The target was haloacid dehalogenase type II from Hymenobacter.

Target sequence: MQQPRSTSTSNSKVILFDVNETLLDMSKLKNALIKAFNNKAAFQQWFGLLLQYSLVDTVTNHYHDFRTIGDAALDMTAAMLQERTLKSAEKHKLLALMTELPAHKDVPDGLKMLAKAGYSLVALTNSTRSVLDEQLRYADIIHYFEQGLSVDDQRRYKPQLDVYHTAARQAGAEPASAILVAAHGWDIAGALHAGLAAGFIARKGQTLYPLAPSPTYQGKTLPEVAKQIIDKKAPQRP

Starting nanobody binder, numbered sequentially along the chain: QVQLVESGGGLVQVGGSLRLSCVVSGSISRINLIGWYRQAPGKRREMVADILSNGNPYYAGSVKGRFTISRDNAKKTSYLQMNNVKPEDTGVYYCRLKDDDDYWGQGTQVTVSS

Computed backbone of the complex, before any changes:
Amino acid sequence: MQQPRSTSTSNSKVILFDVNETLLDMSKLKNALIKAFNNKAAFQQWFGLLLQYSLVDTVTNHYHDFRTIGDAALDMTAAMLQERTLKSAEKHKLLALMTELPAHKDVPDGLKMLAKAGYSLVALTNSTRSVLDEQLRYADIIHYFEQGLSVDDQRRYKPQLDVYHTAARQAGAEPASAILVAAHGWDIAGALHAGLAAGFIARKGQTLYPLAPSPTYQGKTLPEVAKQIIDKKAPQRP
Amino acid sequence: QVQLVESGGGLVQVGGSLRLSCVVSGSISRINLIGWYRQAPGKRREMVADILSNGNPYYAGSVKGRFTISRDNAKKTSYLQMNNVKPEDTGVYYCRLKDDDDYWGQGTQVTVSS
Repeated sequence: MQQPRSTSTSNSKVILFDVNETLLDMSKLKNALIKAFNNKAAFQQWFGLLLQYSLVDTVTNHYHDFRTIGDAALDMTAAMLQERTLKSAEKHKLLALMTELPAHKDVPDGLKMLAKAGYSLVALTNSTRSVLDEQLRYADIIHYFEQGLSVDDQRRYKPQLDVYHTAARQAGAEPASAILVAAHGWDIAGALHAGLAAGFIARKGQTLYPLAPSPTYQGKTLPEVAKQIIDKKAPQRP
Repeated sequence: QVQLVESGGGLVQVGGSLRLSCVVSGSISRINLIGWYRQAPGKRREMVADILSNGNPYYAGSVKGRFTISRDNAKKTSYLQMNNVKPEDTGVYYCRLKDDDDYWGQGTQVTVSS
């Protein structure tokens, strides 16, 4: 095995990947939530609450893991959409789909491009470590990653800036040398403000935050973003 | 070409221990993930454990706490230490290396007797 783990304080070829929607196609979960609540807004409402209350937990210093918040957000979704509250067994079934999501069709090719170009690929997720492991195995992409990192170990959620600093260093890079690749505008903004470079994958329904700095790289697919990363030097952003 | 050769299988009594080895040979530049699968007669092959190049292991629930996977990157070898074995651990154990291509060893038989 000639794929050394970085032991230095500077590795200019580290990419941190967001997972949900960025790498994984969420359609199966979206469709299940629409059916469970008989409401086309159900997934967006639920996932929005999940993200919002992960931030609430972070800023109030009262951490709960992503699945626990997701369970509570299902009850909140029912209330806000004026739909029936789901039974515990129903919620468990829905949340279990988080670990049964395929990769987007473009993802394996993009990961392969970056791996062959010598990049160290590291997942960075709001989900717990066990959910991350199951997700990457189900999607059959875990073998592209040298590490999987979860905010659960830090007990603070993205886009808290420390999360990106800690993750970059755990991956063997200083923040200024690492690249965050994501499909969510809030994650791109967090990474840029933390001093990382960022690559935005414009998945359907996703947009950048206009008041944050522009991402270093962007495209409609992971291969398009990967090509820009490979063809260009590490960004000079502080 | 890349080849995987398992060894260390055999007969072991319930509650006993056995250590399997998988040696990877051939030209390969990166081994991020190497793992062990098993297949009991009449059943589908199932994941047992795997391990990333940084040493981070993952276990199926049925073996967690009893089995330990490790790897020696210099020797291109993975080990599966099987402790406190149960009759349901009986099967052919396969080493797997996943890259763009899927590489499998020939398998080694493990038989747990009471």

All structures and binding effects described here came from computation, not from measurement.

The first trial changed binder asparagine 32 in CDR1 and leucine 52 in CDR2 to glycine. Neither had assignable contacts, since the starting design could not be placed reliably on the target. Our calculations indicated that the pair disfavored complex formation. The variant also lacked a reliable placement, leaving the decline unexplained, and the starting design remained the parent sequence.

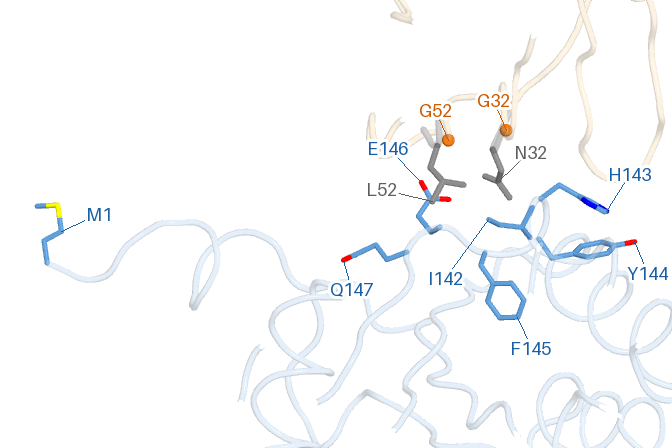
Asparagine 32 and leucine 52 to glycine near target Ile142 to Gln147, with old side chains in gray, new ones in orange and target residues in blue. These views use one predicted model apiece and draw its polar contacts as dashes; the discussion ignores those that don't recur across predictions.

The next trial changed aspartate 99 in CDR3, also without assignable contacts, to asparagine. This substitution was predicted to favor binding and entered the parent sequence. The binder now adopted a defined position, with Asn99 grazing target His143 and Tyr144. Removing a negative charge may have helped in this background, although such light contact explained little.

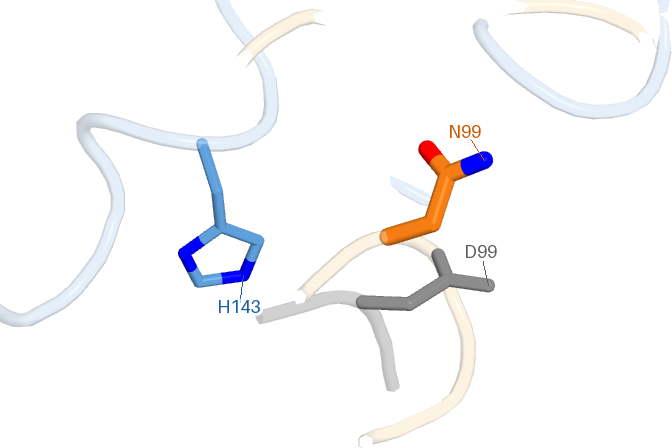
Aspartate 99 to asparagine, with target His143.

Asparagine 32 to leucine was then combined with tyrosine 58 to alanine in CDR2. Binder Asn32 had hydrogen-bonded to the backbone of target His143 and Tyr144 and rested against Glu146, while Tyr58 lay against target Arg137. In our computational screen, the pair was predicted to weaken binding greatly and was discarded. No dependable binding geometry remained. Leucine cannot make side-chain hydrogen bonds and alanine offers little surface, so either could have been responsible.

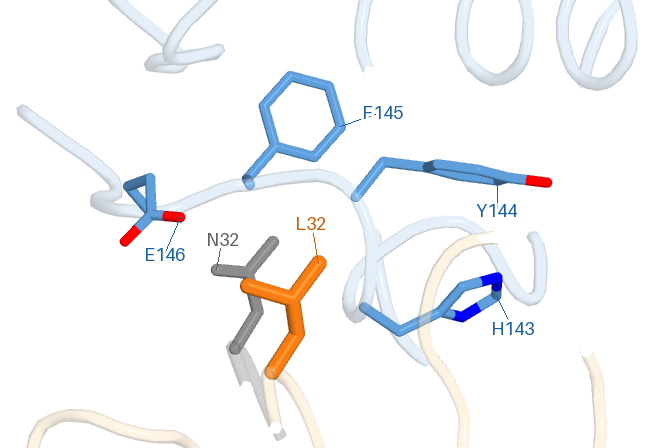
Asparagine 32 to leucine, with target His143 to Glu146.

Binder leucine 52, which only brushed target Ile142 and Phe145, was next changed to arginine. The calculations indicated that this was roughly neutral toward complex formation, and the parent sequence was retained. Arg52 formed a salt bridge with target Asp133, lay against Ile142 and hydrogen-bonded to the Phe145 backbone. The cost of desolvating and ordering a long, charged side chain may have offset these gains.

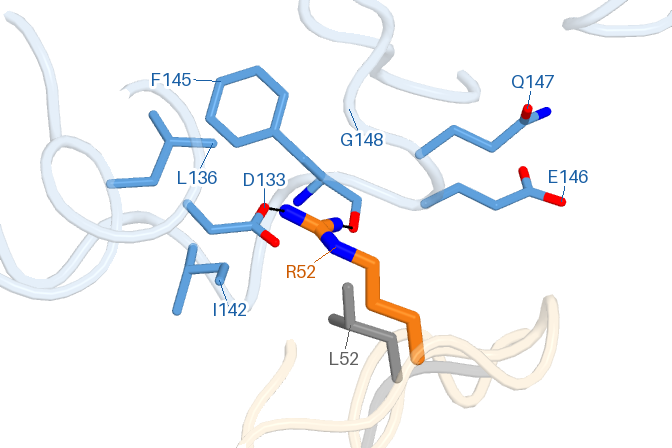
Leucine 52 to arginine, with target Asp133, Ile142 and Phe145.

Another trial paired serine 53 to threonine in CDR2 with lysine 98 to leucine in CDR3. Binder Ser53 had made marginal contact with target Glu146, whereas Lys98 formed a salt bridge with Asp140 and lay against His143. The pair was predicted to disfavor binding strongly and was dropped. The binder could no longer be positioned with confidence. Loss of the salt bridge or crowding by threonine may have contributed, but the two were not separated.

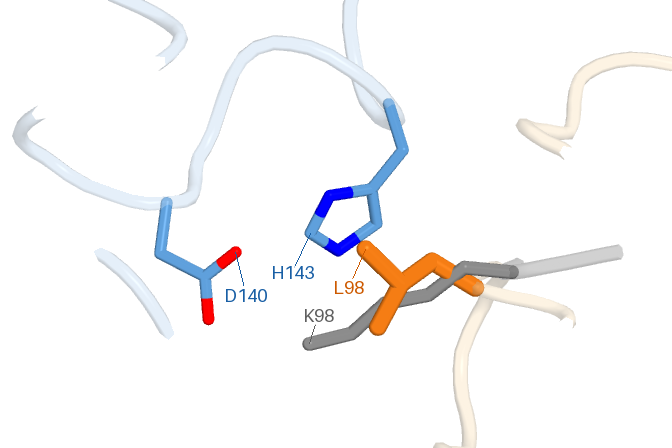
Lysine 98 to leucine, with target Asp140 and His143.

Binder aspartate 50 in CDR2, the salt-bridge partner of target Arg137, was changed to tryptophan. The screen predicted much weaker binding, and the substitution was rejected. No reliable complex emerged, plausibly because a bulky neutral ring could not supply the countercharge to Arg137.

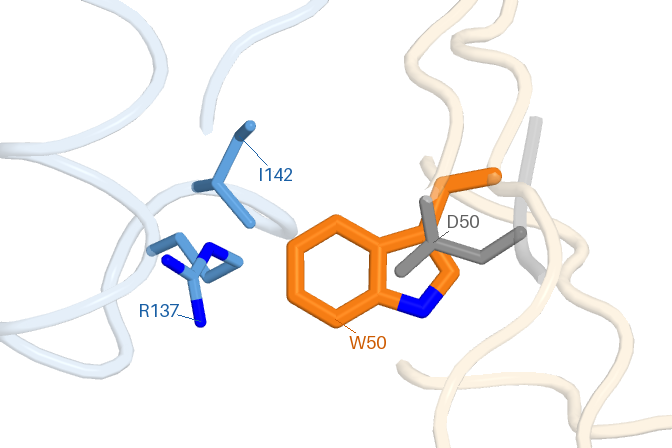
Aspartate 50 to tryptophan, with target Arg137 and Ile142.

Binder lysine 98, which contacted target Asp140 and His143, was then changed to tyrosine alone. Our calculations indicated that this strongly disfavored complex formation, so lysine was kept. The placement again became uncertain, suggesting that a rigid aromatic ring suited the site poorly or that this parent sequence relied on the salt bridge.

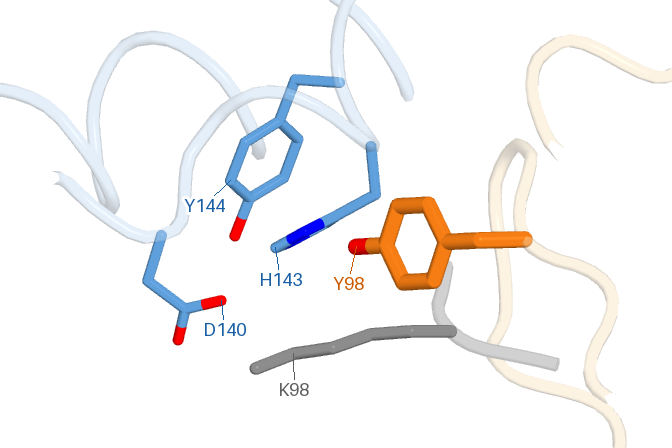
Lysine 98 to tyrosine, with target Asp140, His143 and Tyr144.

Lysine 98 to threonine put a smaller residue in place of the same contacts with target Asp140 and His143. It was predicted to disfavor binding markedly and was not retained. The model yielded no trustworthy orientation. Threonine lacked the charge that held Asp140 in this background and was probably too short to compensate by packing against His143.

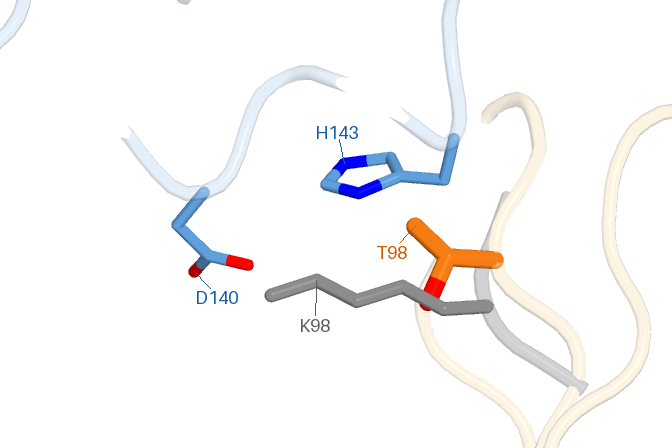
Lysine 98 to threonine, with target Asp140 and His143.

Binder aspartate 50, still paired with target Arg137, was next changed to leucine. In the screen, this was predicted to weaken binding severely, and the parent sequence stood. A defined complex was again absent. Because leucine is much closer to aspartate in size than tryptophan is, the shared result pointed to the lost charge more than to bulk.

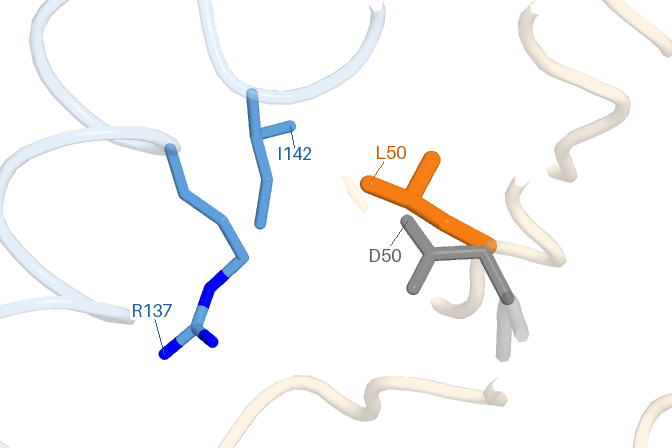
Aspartate 50 to leucine, with target Arg137 and Ile142.

The following trial changed isoleucine 31 in CDR1, which had no persistent target contact, to arginine. The calculations indicated that this favored complex formation, and it joined the parent sequence. Arg31 formed a salt bridge with target Glu146, lay against that residue and Ala115, and hydrogen-bonded to the Tyr119 backbone. The binder also shifted: its Asp50 packed against target Arg137, its Arg96 paired with Asp140, and its Asn99 backbone hydrogen-bonded to His143. Packing was lost between binder Asn32, Leu33 and Asp100 and target Glu146, His143 and Lys116, respectively. The benefit probably reflected both the new polar anchor and this repositioning.

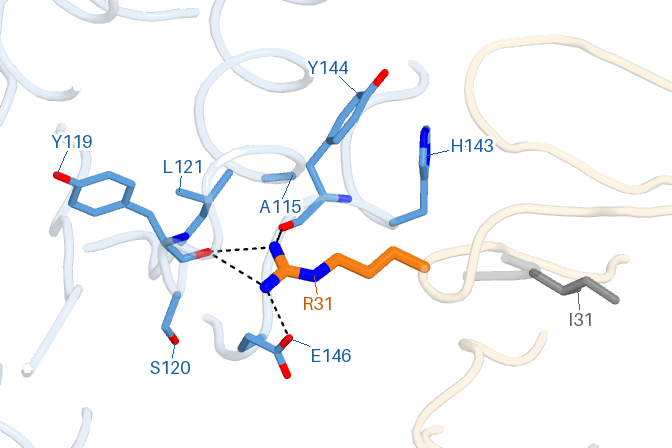
Isoleucine 31 to arginine, with the old binder overlaid on the new pose and target Ala115, Tyr119 and Glu146.

Proline 57 to threonine and tyrosine 58 to asparagine were then introduced together in CDR2. Binder Pro57 had skimmed target Arg137, and Tyr58 had packed against it. The pair was predicted to favor binding and was carried forward. Both new residues kept similar contacts, while binder Asn56 gained a hydrogen bond to Arg137. The loop may have settled more favorably around that arginine, but neither substitution could be credited alone.

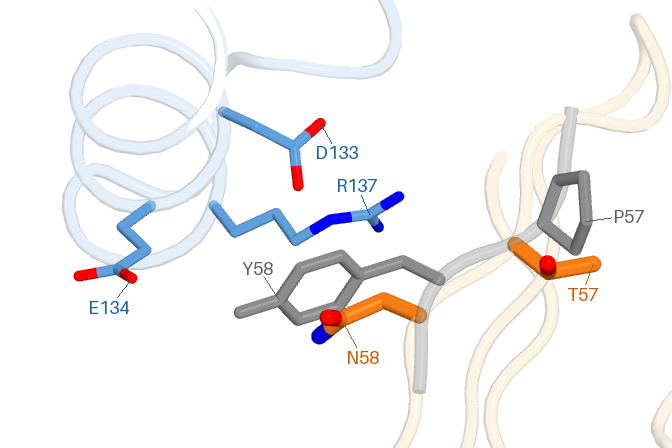
Proline 57 to threonine and tyrosine 58 to asparagine, with target Asp133, Glu134 and Arg137.

Binder arginine 31 was next changed to asparagine. It had contacted target Ala115, Tyr144 and the Tyr119 backbone, and formed a salt bridge with Glu146. The screen predicted essentially unchanged binding, and arginine stayed. Asn31 made only a hydrogen bond to Glu146, and binder Leu52 and Asn56 lost interactions with target His143 and Arg137, respectively. A polar link to Glu146 may have sufficed, although the contacts did not explain why the losses cost so little.

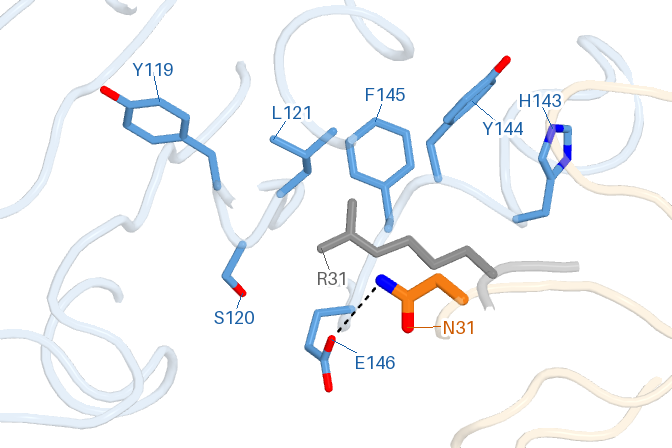
Arginine 31 to asparagine, with target Tyr119, Tyr144 and Glu146.

A further trial combined lysine 98 to leucine with asparagine 99 to aspartate, the starting residue. Binder Lys98 had packed against target His143 and Asp140, forming a salt bridge with the latter, and the Asn99 backbone had hydrogen-bonded to His143. Our calculations indicated that the pair favored complex formation, and both entered the parent sequence. Leu98 preserved the packing, Asp99 kept the backbone bond, and binder Arg31 gained a hydrogen bond to the target Tyr144 backbone. Unlike in the earlier trials at position 98, binder Arg96 now also paired with Asp140, which may have made lysine dispensable. The separate contributions remained unresolved.

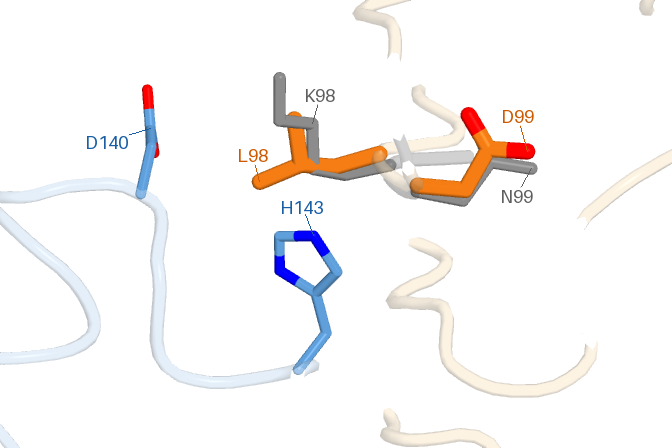
Lysine 98 to leucine and asparagine 99 to aspartate, with target Asp140 and His143.

Binder aspartate 100 in CDR3 was changed to glutamate. It had packed against target Lys112, formed a salt bridge with it and hydrogen-bonded to Tyr144. The substitution was predicted to disfavor binding strongly and was discarded. Glu100 still touched Lys112 but made neither polar interaction. Binder Arg31 gained packing against target Glu146 while losing its contacts with Ala115 and Tyr144. The extra methylene probably displaced the carboxylate from a site that required precise geometry.

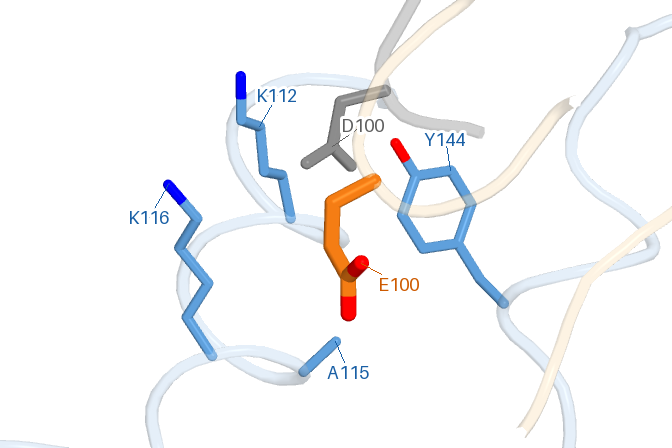
Aspartate 100 to glutamate, with target Lys112, Ala115 and Tyr144.

Binder leucine 52, by now resting against target Ile142 and His143, was changed to valine. In the screen, this was predicted to strengthen binding, and it was adopted. Val52 retained both contacts, binder Asp50 gained packing against target Arg137, and binder Asn54 formed hydrogen bonds to the backbone of Phe145 and Glu146. The shorter side chain apparently let CDR2 approach more closely while still covering Ile142.

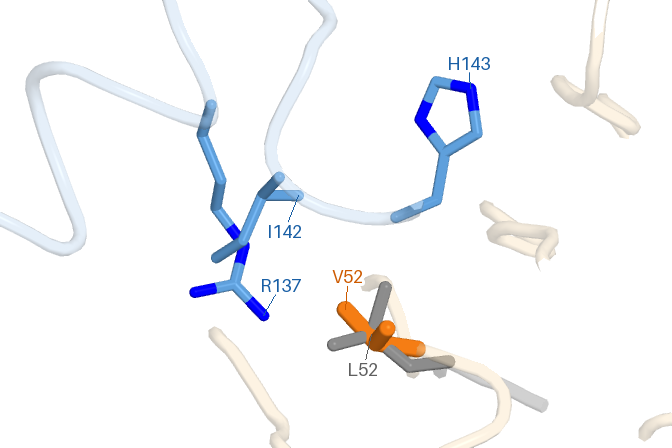
Leucine 52 to valine, with target Arg137, Ile142 and His143.

Leucine 33 to glutamine in CDR1 was combined with arginine 96 to lysine in CDR3. Binder Leu33 had lightly touched target Ile142 and His143, and Arg96 had formed a salt bridge with Asp140. The calculations indicated that the pair strongly disfavored complex formation, and it was rejected. Gln33 only grazed target Arg137, Ile142 and His143, and Lys96 made no lasting contact. Binder Asp50 and Val52 also lost packing against target Arg137 and Ile142, respectively. Leaving Asp140 unpaired was a plausible cause, although polar glutamine beside Ile142 could also have contributed.

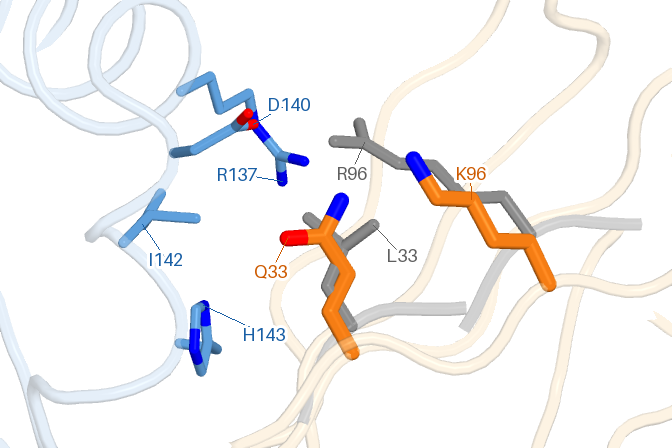
Leucine 33 to glutamine and arginine 96 to lysine, with target Arg137, Asp140, Ile142 and His143.

The best design overall differed from the start by Arg31, Val52, Thr57, Asn58 and Leu98. It was predicted to bind far better, through a confidently modelled interface.

Final binder sequence: QVQLVESGGGLVQVGGSLRLSCVVSGSISRRNLIGWYRQAPGKRREMVADIVSNGNTNYAGSVKGRFTISRDNAKKTSYLQMNNVKPEDTGVYYCRLLDDDDYWGQGTQVTVSS

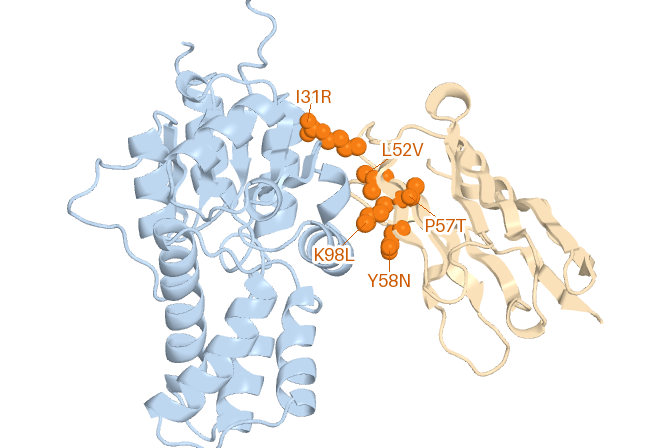
The final complex, with the target in pale blue, the binder in pale orange and side chains that differ from the start as orange spheres.

Overall, the predictions favored well-placed charges around compact nonpolar contacts. Target Arg137 was best served by binder Asp50, supported by Asn58 and by Asn56, which also hydrogen-bonded to Asp133. Target Asp140 appeared to need a positive partner, supplied by binder Arg96, although binder Asp102 remained nearby with a like charge. Target Ile142 and His143 suited aliphatic residues, namely valine at binder position 52 and, in the later background, leucine at 98, with the backbone at 99 also bonding to His143. Binder position 31 favored a hydrogen-bond donor toward target Glu146, either arginine or asparagine. Binder Asn54 engaged the target backbone at Phe145 and Glu146, and the short Asp100 fitted against Lys112 and Tyr144. The predictions argued against hydrophobic residues at binder position 50, glutamate at 100, and removing Lys98 before Asp140 had another partner. They also disfavored, as pairs, Gly32 with Gly52, Leu32 with Ala58, and Gln33 with Lys96.